Scientist: The target is ubiquitin-related modifier 1 homolog from Dictyostelium discoideum.

Target sequence: MKVKIELSGGLELLFDKKKVHEIEFSDKNEIPLKDLILYMRDNLLKERSELFVVDDTVRPGILVLINDADWELFGGISYNVEDKDTIIFISTLHGG

Starting nanobody, numbered sequentially: DVQLVESGGGLVQPGGSLRLSCVASGFSISDGDGGWVRQAPGKGLEWVSYILSSGKTVYADSVEGRFAISRDNAKNTLYLQMNRLKPEDTAVYYCAKEYYDPDDPPDYVDTIAGQGTQVTVSS

Structure prediction before any mutation:
């Protein structure tokens, strides 16, 4: 499966200024969003993991959009990511 | 030279309206995401509203329904329409914008901000 991740609102700074990450999981048809977030923490994040992940979900004040819609419409952290999904993480907190 | 210049701030009574402008120079306002942040006296920066390159808009809970972000590509300008202003909205408002530096690899962005414009909501 292929997933497109976009980082915005300054969150890209934690990822060495790389805004767009296209990821292929060739042996999977879907993954839990929680597992994608932990993959990002362990494989893409360059610094300060506490500014992105708290308790196996995004830090409070990060907005998550799934295909341009608020993730709460899809069950939030319980969503299963599918092939060709676009997931946007936007920091809405201050002090960047 | 890339630059953002904010304007439109001022002193307004509670319940009033202001329209902030952010004019971009040296790059296109339509490329990348952008928005408004603010800093109230003695506080850190707070994101107010964001407009994605797709046109999708998002707002902080404290301003949703009262503020409207937009952009005018012909004028290379972001706007923030602020209605039903409250004393809590008193802050310096900064425009912030993603900028794709042509010397960087694809998918990498810098973020730039202007000097800010003061909004004061007081009776």

Colleague: Every structure and binding outcome here is a computed prediction, not a measurement.

Scientist: The first candidate is V109W. The binder's Val109 rests against the target's Glu12 and Lys19, and shares a backbone hydrogen bond with Lys17. What does tryptophan do?

Colleague: It is predicted to be very harmful, so the starting design remains the incumbent. The binder has no reliable placement on the target. The indole ring is probably too large for a spot where the two backbones meet.

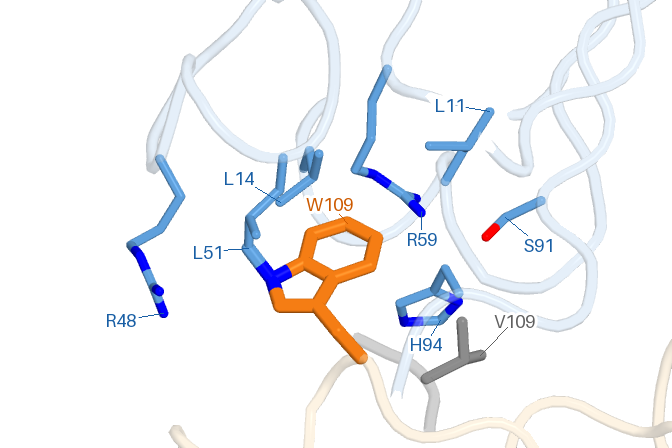
V109W, with the old binder overlaid on the new pose, the old side chain gray, the new one orange, and target residues including Leu11, Leu14 and His94 blue. The close-ups each come from a single predicted structure, whose polar contacts are dashed; the discussion ignores those that don't recur across predictions.

Scientist: What about D33H/E98D? Both old residues hydrogen-bond to the target's Ser8 and form salt bridges with Lys19, and Glu98 also lies near the target's Glu12.

Colleague: This candidate is superior by the score and becomes the incumbent. The pose shifts, with His33 hydrogen-bonding to the target's Glu6 and touching Ile88. Asp98 keeps the bonds to Ser8 and Lys19 without approaching Glu12. Less repulsion between acids may help, as may the histidine's contacts, but neither swap can be credited alone.

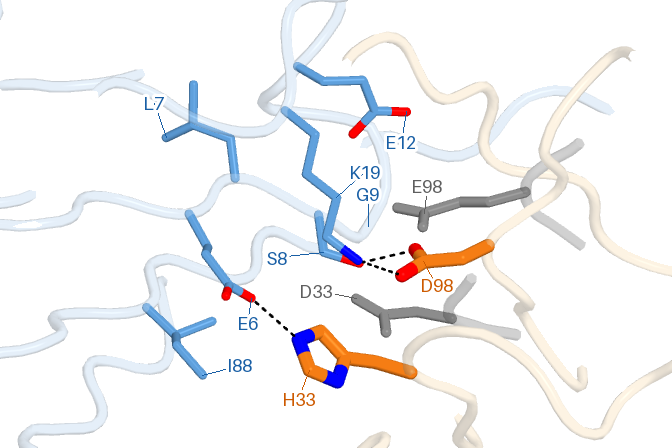
D33H/E98D, with target residues including Glu6, Ser8, Glu12, Lys19 and Ile88.

Scientist: Asp104 in this incumbent forms a salt bridge with the target's Lys17. How does D104L fare?

Colleague: It is predicted to be harmless but no improvement, so Asp104 stays. Leucine finds no lasting partner, while the binder gains backbone hydrogen bonds to the target's Thr92 and Val20. The salt bridge seems dispensable, or those gains offset its loss.

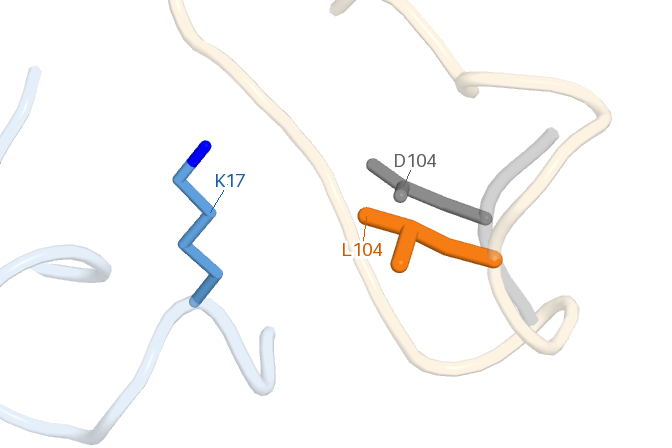
D104L, with the target's Lys17.

Scientist: Y108T replaces a tyrosine lying against the target's Lys17 and Lys18. What happens?

Colleague: The predicted effect is positive, and the swap is carried forward. Thr108 touches only Lys17. The target's Lys19 gains a hydrogen bond to the backbone of the binder's Pro106, but loses its bonds to Asp98 and Tyr100. The loop may settle more comfortably, though this exchange does not clearly explain the gain.

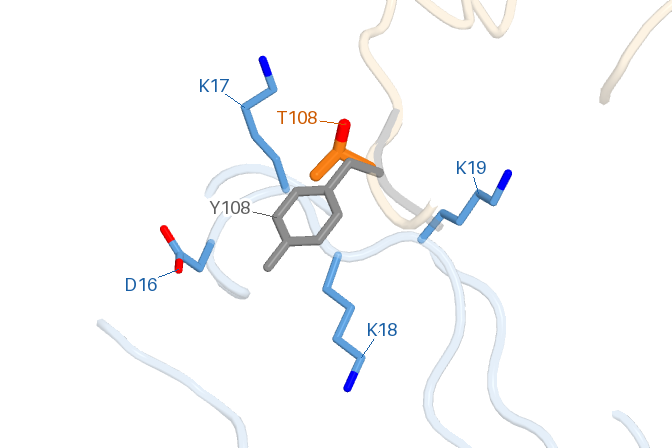
Y108T, with the target's Asp16, Lys17, Lys18 and Lys19.

Scientist: The binder's Val58 touches the target's Leu65. What comes of V58I?

Colleague: The two designs are about level by the score, so valine stays. Isoleucine reaches both Leu63 and Leu65, while the binder's Tyr50 loses contact with Leu63. One hydrophobic contact appears to replace another.

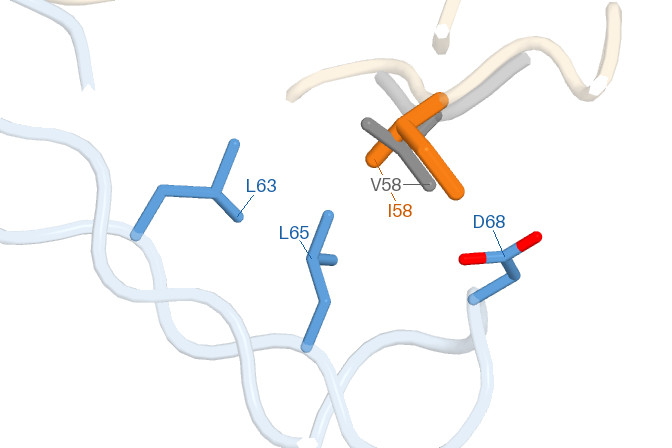
V58I, with the target's Leu63, Leu65 and Asp68.

Scientist: And S54K, where the serine hydrogen-bonds to the target's Asp68?

Colleague: That is inferior by the score and is dropped. Lysine forms a salt bridge with Asp68, but the binder's Asp61 now sits near the target's Asp70, and its Pro106 loses the bond to Lys19. Those changes, plus the cost of restraining a flexible side chain, may outweigh the new charge pair.

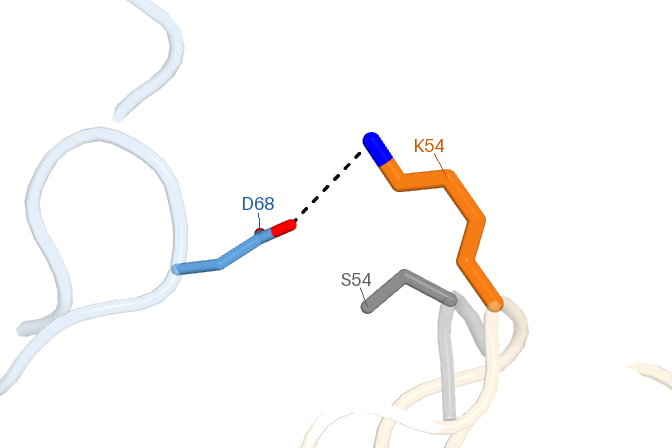
S54K, with the target's Asp68.

Scientist: Next is D98E/T108W. Asp98 hydrogen-bonds to the target's Ser8, and Thr108 leans on its Lys17.

Colleague: The predicted effect is strongly negative, so the incumbent stands. Glu98 keeps the Ser8 bond and adds a salt bridge to Lys19, and Trp108 still touches Lys17. Elsewhere, despite some new contacts, the binder loses packing against the target's Ile88, Thr92 and Leu63. The added bulk may disturb the fit, but the swaps cannot be judged separately.

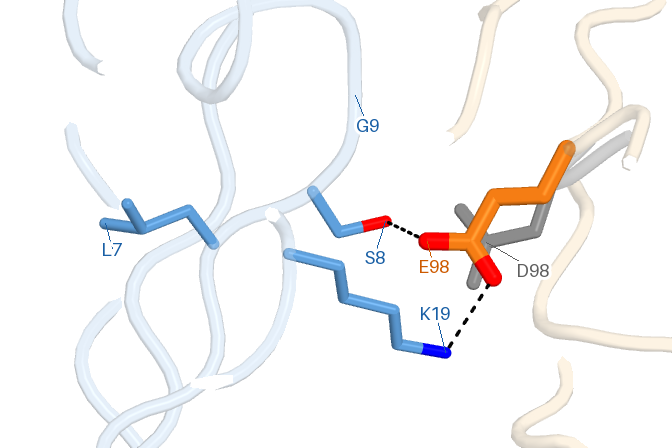
The D98E swap, with the target's Leu7, Ser8, Gly9 and Lys19.

Scientist: The binder's Ile29 has no consistent contact with the target. How does I29Y turn out?

Colleague: It is far inferior by the score and is discarded. No dependable pose emerges, and the contacts do not explain why. Perhaps isoleucine supports the shape of the binder's own loop.

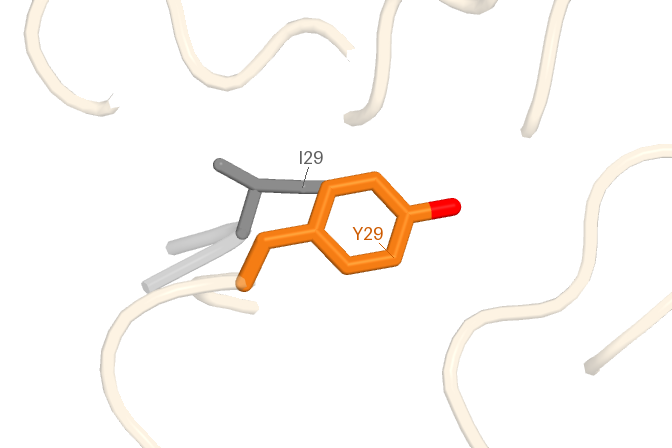
I29Y, with the old binder overlaid on the new pose and no target residue near enough to draw.

Scientist: What about V109G? The valine still touches the target's Glu12 and Lys19 and pairs with the backbone of Lys17.

Colleague: Glycine is predicted to be helpful, and this becomes the incumbent. The backbone bond survives without a side chain. The binder's Asp98 regains its salt bridge to Lys19 and its Asp107 meets the target's Val20, though a few other contacts lapse. Together with the tryptophan result, this suggests that the position needs room more than packing.

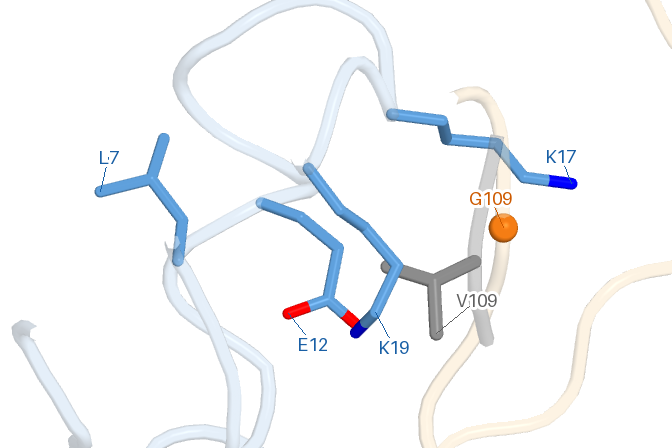
V109G, with the target's Leu7, Glu12, Lys17 and Lys19.

Scientist: Then T111W. The threonine hydrogen-bonds to the target's Glu12 and the backbones of Gly9 and Gly10, and touches His94.

Colleague: A large negative effect is predicted, so Thr111 stays. The binder's position becomes uncertain. Tryptophan lacks the hydroxyl and probably cannot fit so close to the target's glycine loop.

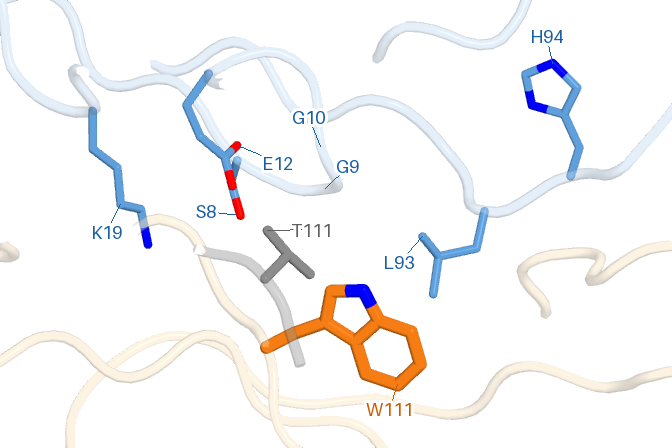
T111W, with target residues including Gly9, Gly10, Glu12 and His94.

Scientist: The binder's Asp98 now bonds to both Ser8 and Lys19 on the target. What does D98T do?

Colleague: It is predicted to be very harmful and is not kept. The complex has no trustworthy arrangement. Threonine can hydrogen-bond but carries no charge, which suggests that a carboxylate matters beside Lys19.

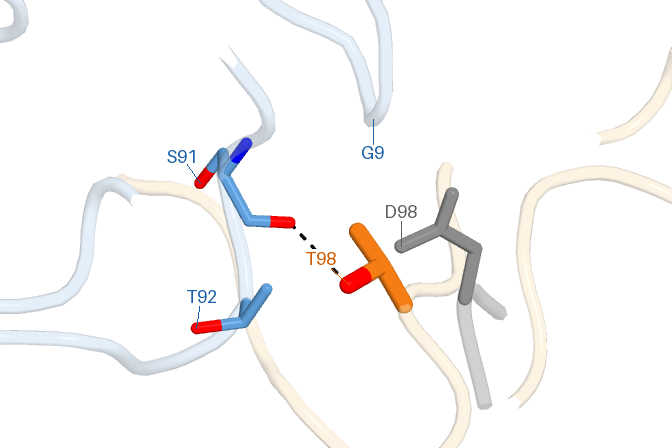
D98T, with the old binder overlaid on the new pose and the target's Gly9, Ser91 and Thr92.

Scientist: And D107F? The aspartate pairs backbone to backbone with the target's Lys19 and rests against Val20.

Colleague: By the score it is far inferior, leaving the incumbent unchanged. There is no reliable pose to inspect. Phenylalanine could in principle make the same backbone bond, so its bulk or the lost charge may upset the loop.

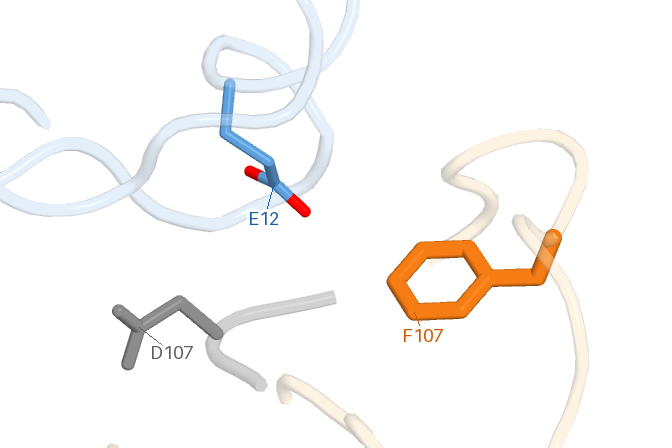
D107F, with the old binder overlaid on the new pose and the target's Glu12.

Scientist: V58N changes the valine that sits against the target's Leu65. How does it compare?

Colleague: The predicted effect is strongly negative, and valine is retained. The binder finds no convincing placement. Since isoleucine is tolerated here, the likely problem is a polar amide facing a hydrophobic patch.

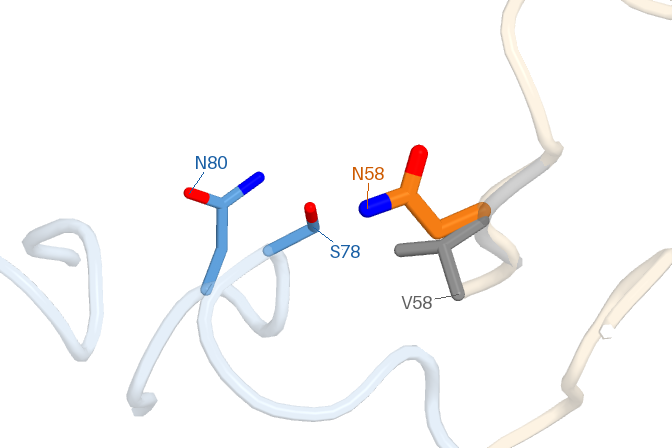
V58N, with the old binder overlaid on the new pose and the target's Ser78 and Asn80.

Scientist: What of Y100V/T108Y? Tyr100 lies against the target's Lys19, and Thr108 against its Lys17.

Colleague: The predicted effect is about neutral, so neither swap is adopted. Val100 makes no persistent contact, while Tyr108 touches Lys17 and Lys18. The swaps may offset each other, or both may matter little alongside Gly109.

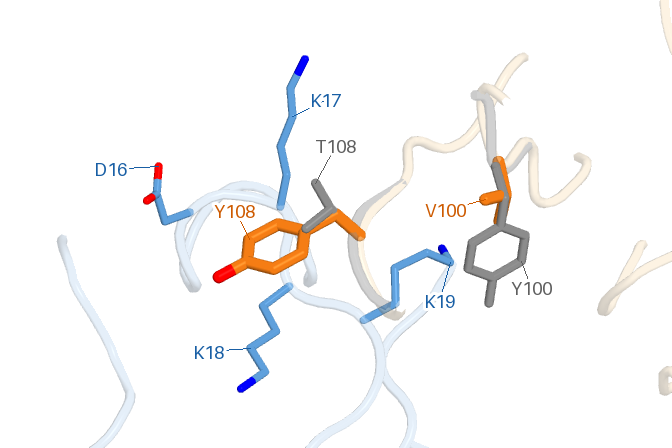
Y100V/T108Y, with the target's Asp16, Lys17, Lys18 and Lys19.

Scientist: The binder's Tyr50 contacts the target's Ile90. What happens with Y50L?

Colleague: It is predicted to be harmful, so tyrosine stays. Leucine touches both Ile90 and Leu63, but the binder's Trp47 trades Leu63 for Ile90 and Ser91, and its Thr111 loses His94. The aromatic ring may hold its neighbours in a better arrangement.

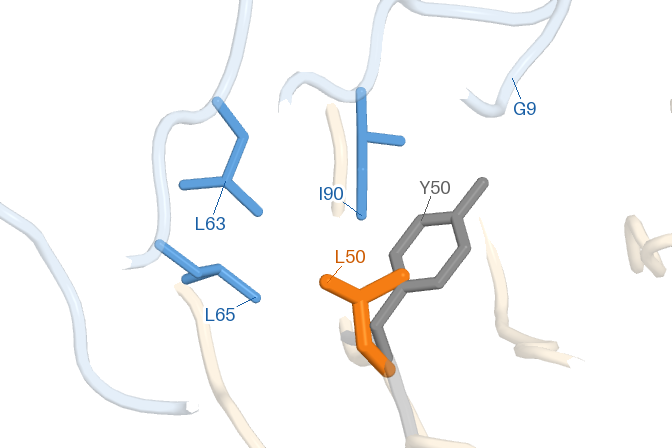
Y50L, with the target's Gly9, Leu63, Leu65 and Ile90.

Scientist: Which design is best overall?

Colleague: The incumbent carrying D33H/E98D/Y108T/V109G. It is far superior to the start by the score, and its interface is predicted with confidence.

Final sequence: DVQLVESGGGLVQPGGSLRLSCVASGFSISDGHGGWVRQAPGKGLEWVSYILSSGKTVYADSVEGRFAISRDNAKNTLYLQMNRLKPEDTAVYYCAKDYYDPDDPPDTGDTIAGQGTQVTVSS

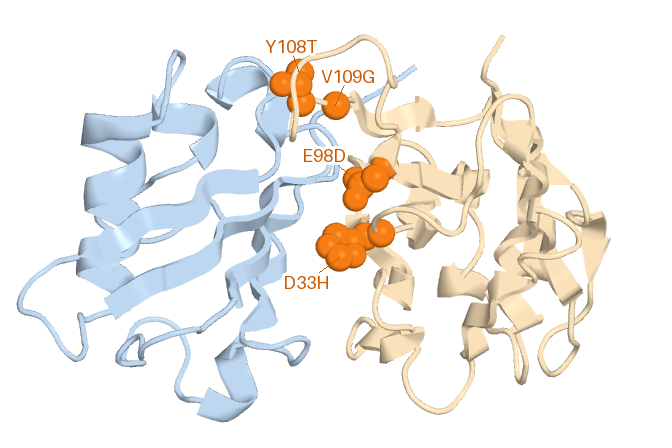
The final complex, with the target pale blue, the binder pale orange, and side chains that differ from the start as orange spheres.

Scientist: So what does this target want from a binder?

Colleague: The predictions favor a loop that fits closely along the target's Lys17 and Lys19, with backbone bonds from the binder's Asp107 and Gly109 and salt bridges from its Asp98 and Asp110. Beside it, Thr111 supplies a small hydroxyl-bearing side chain for the target's Gly9, Gly10 and Glu12. The binder's His33 meets Glu6 and Ile88, though its benefit is seen only together with Asp98.

The target's Leu63, Leu65 and Ile90 are best matched by hydrophobic binder residues: Trp47, Tyr50, Leu52, and valine or isoleucine at 58. At that patch's edge, the target's Asp68 is better served by serine than lysine at binder position 54.

The predictions disfavor large aromatics at binder positions 29, 107, 109 and 111, an uncharged threonine at 98, and a polar amide at 58. An extra contact or salt bridge does not by itself improve predicted binding.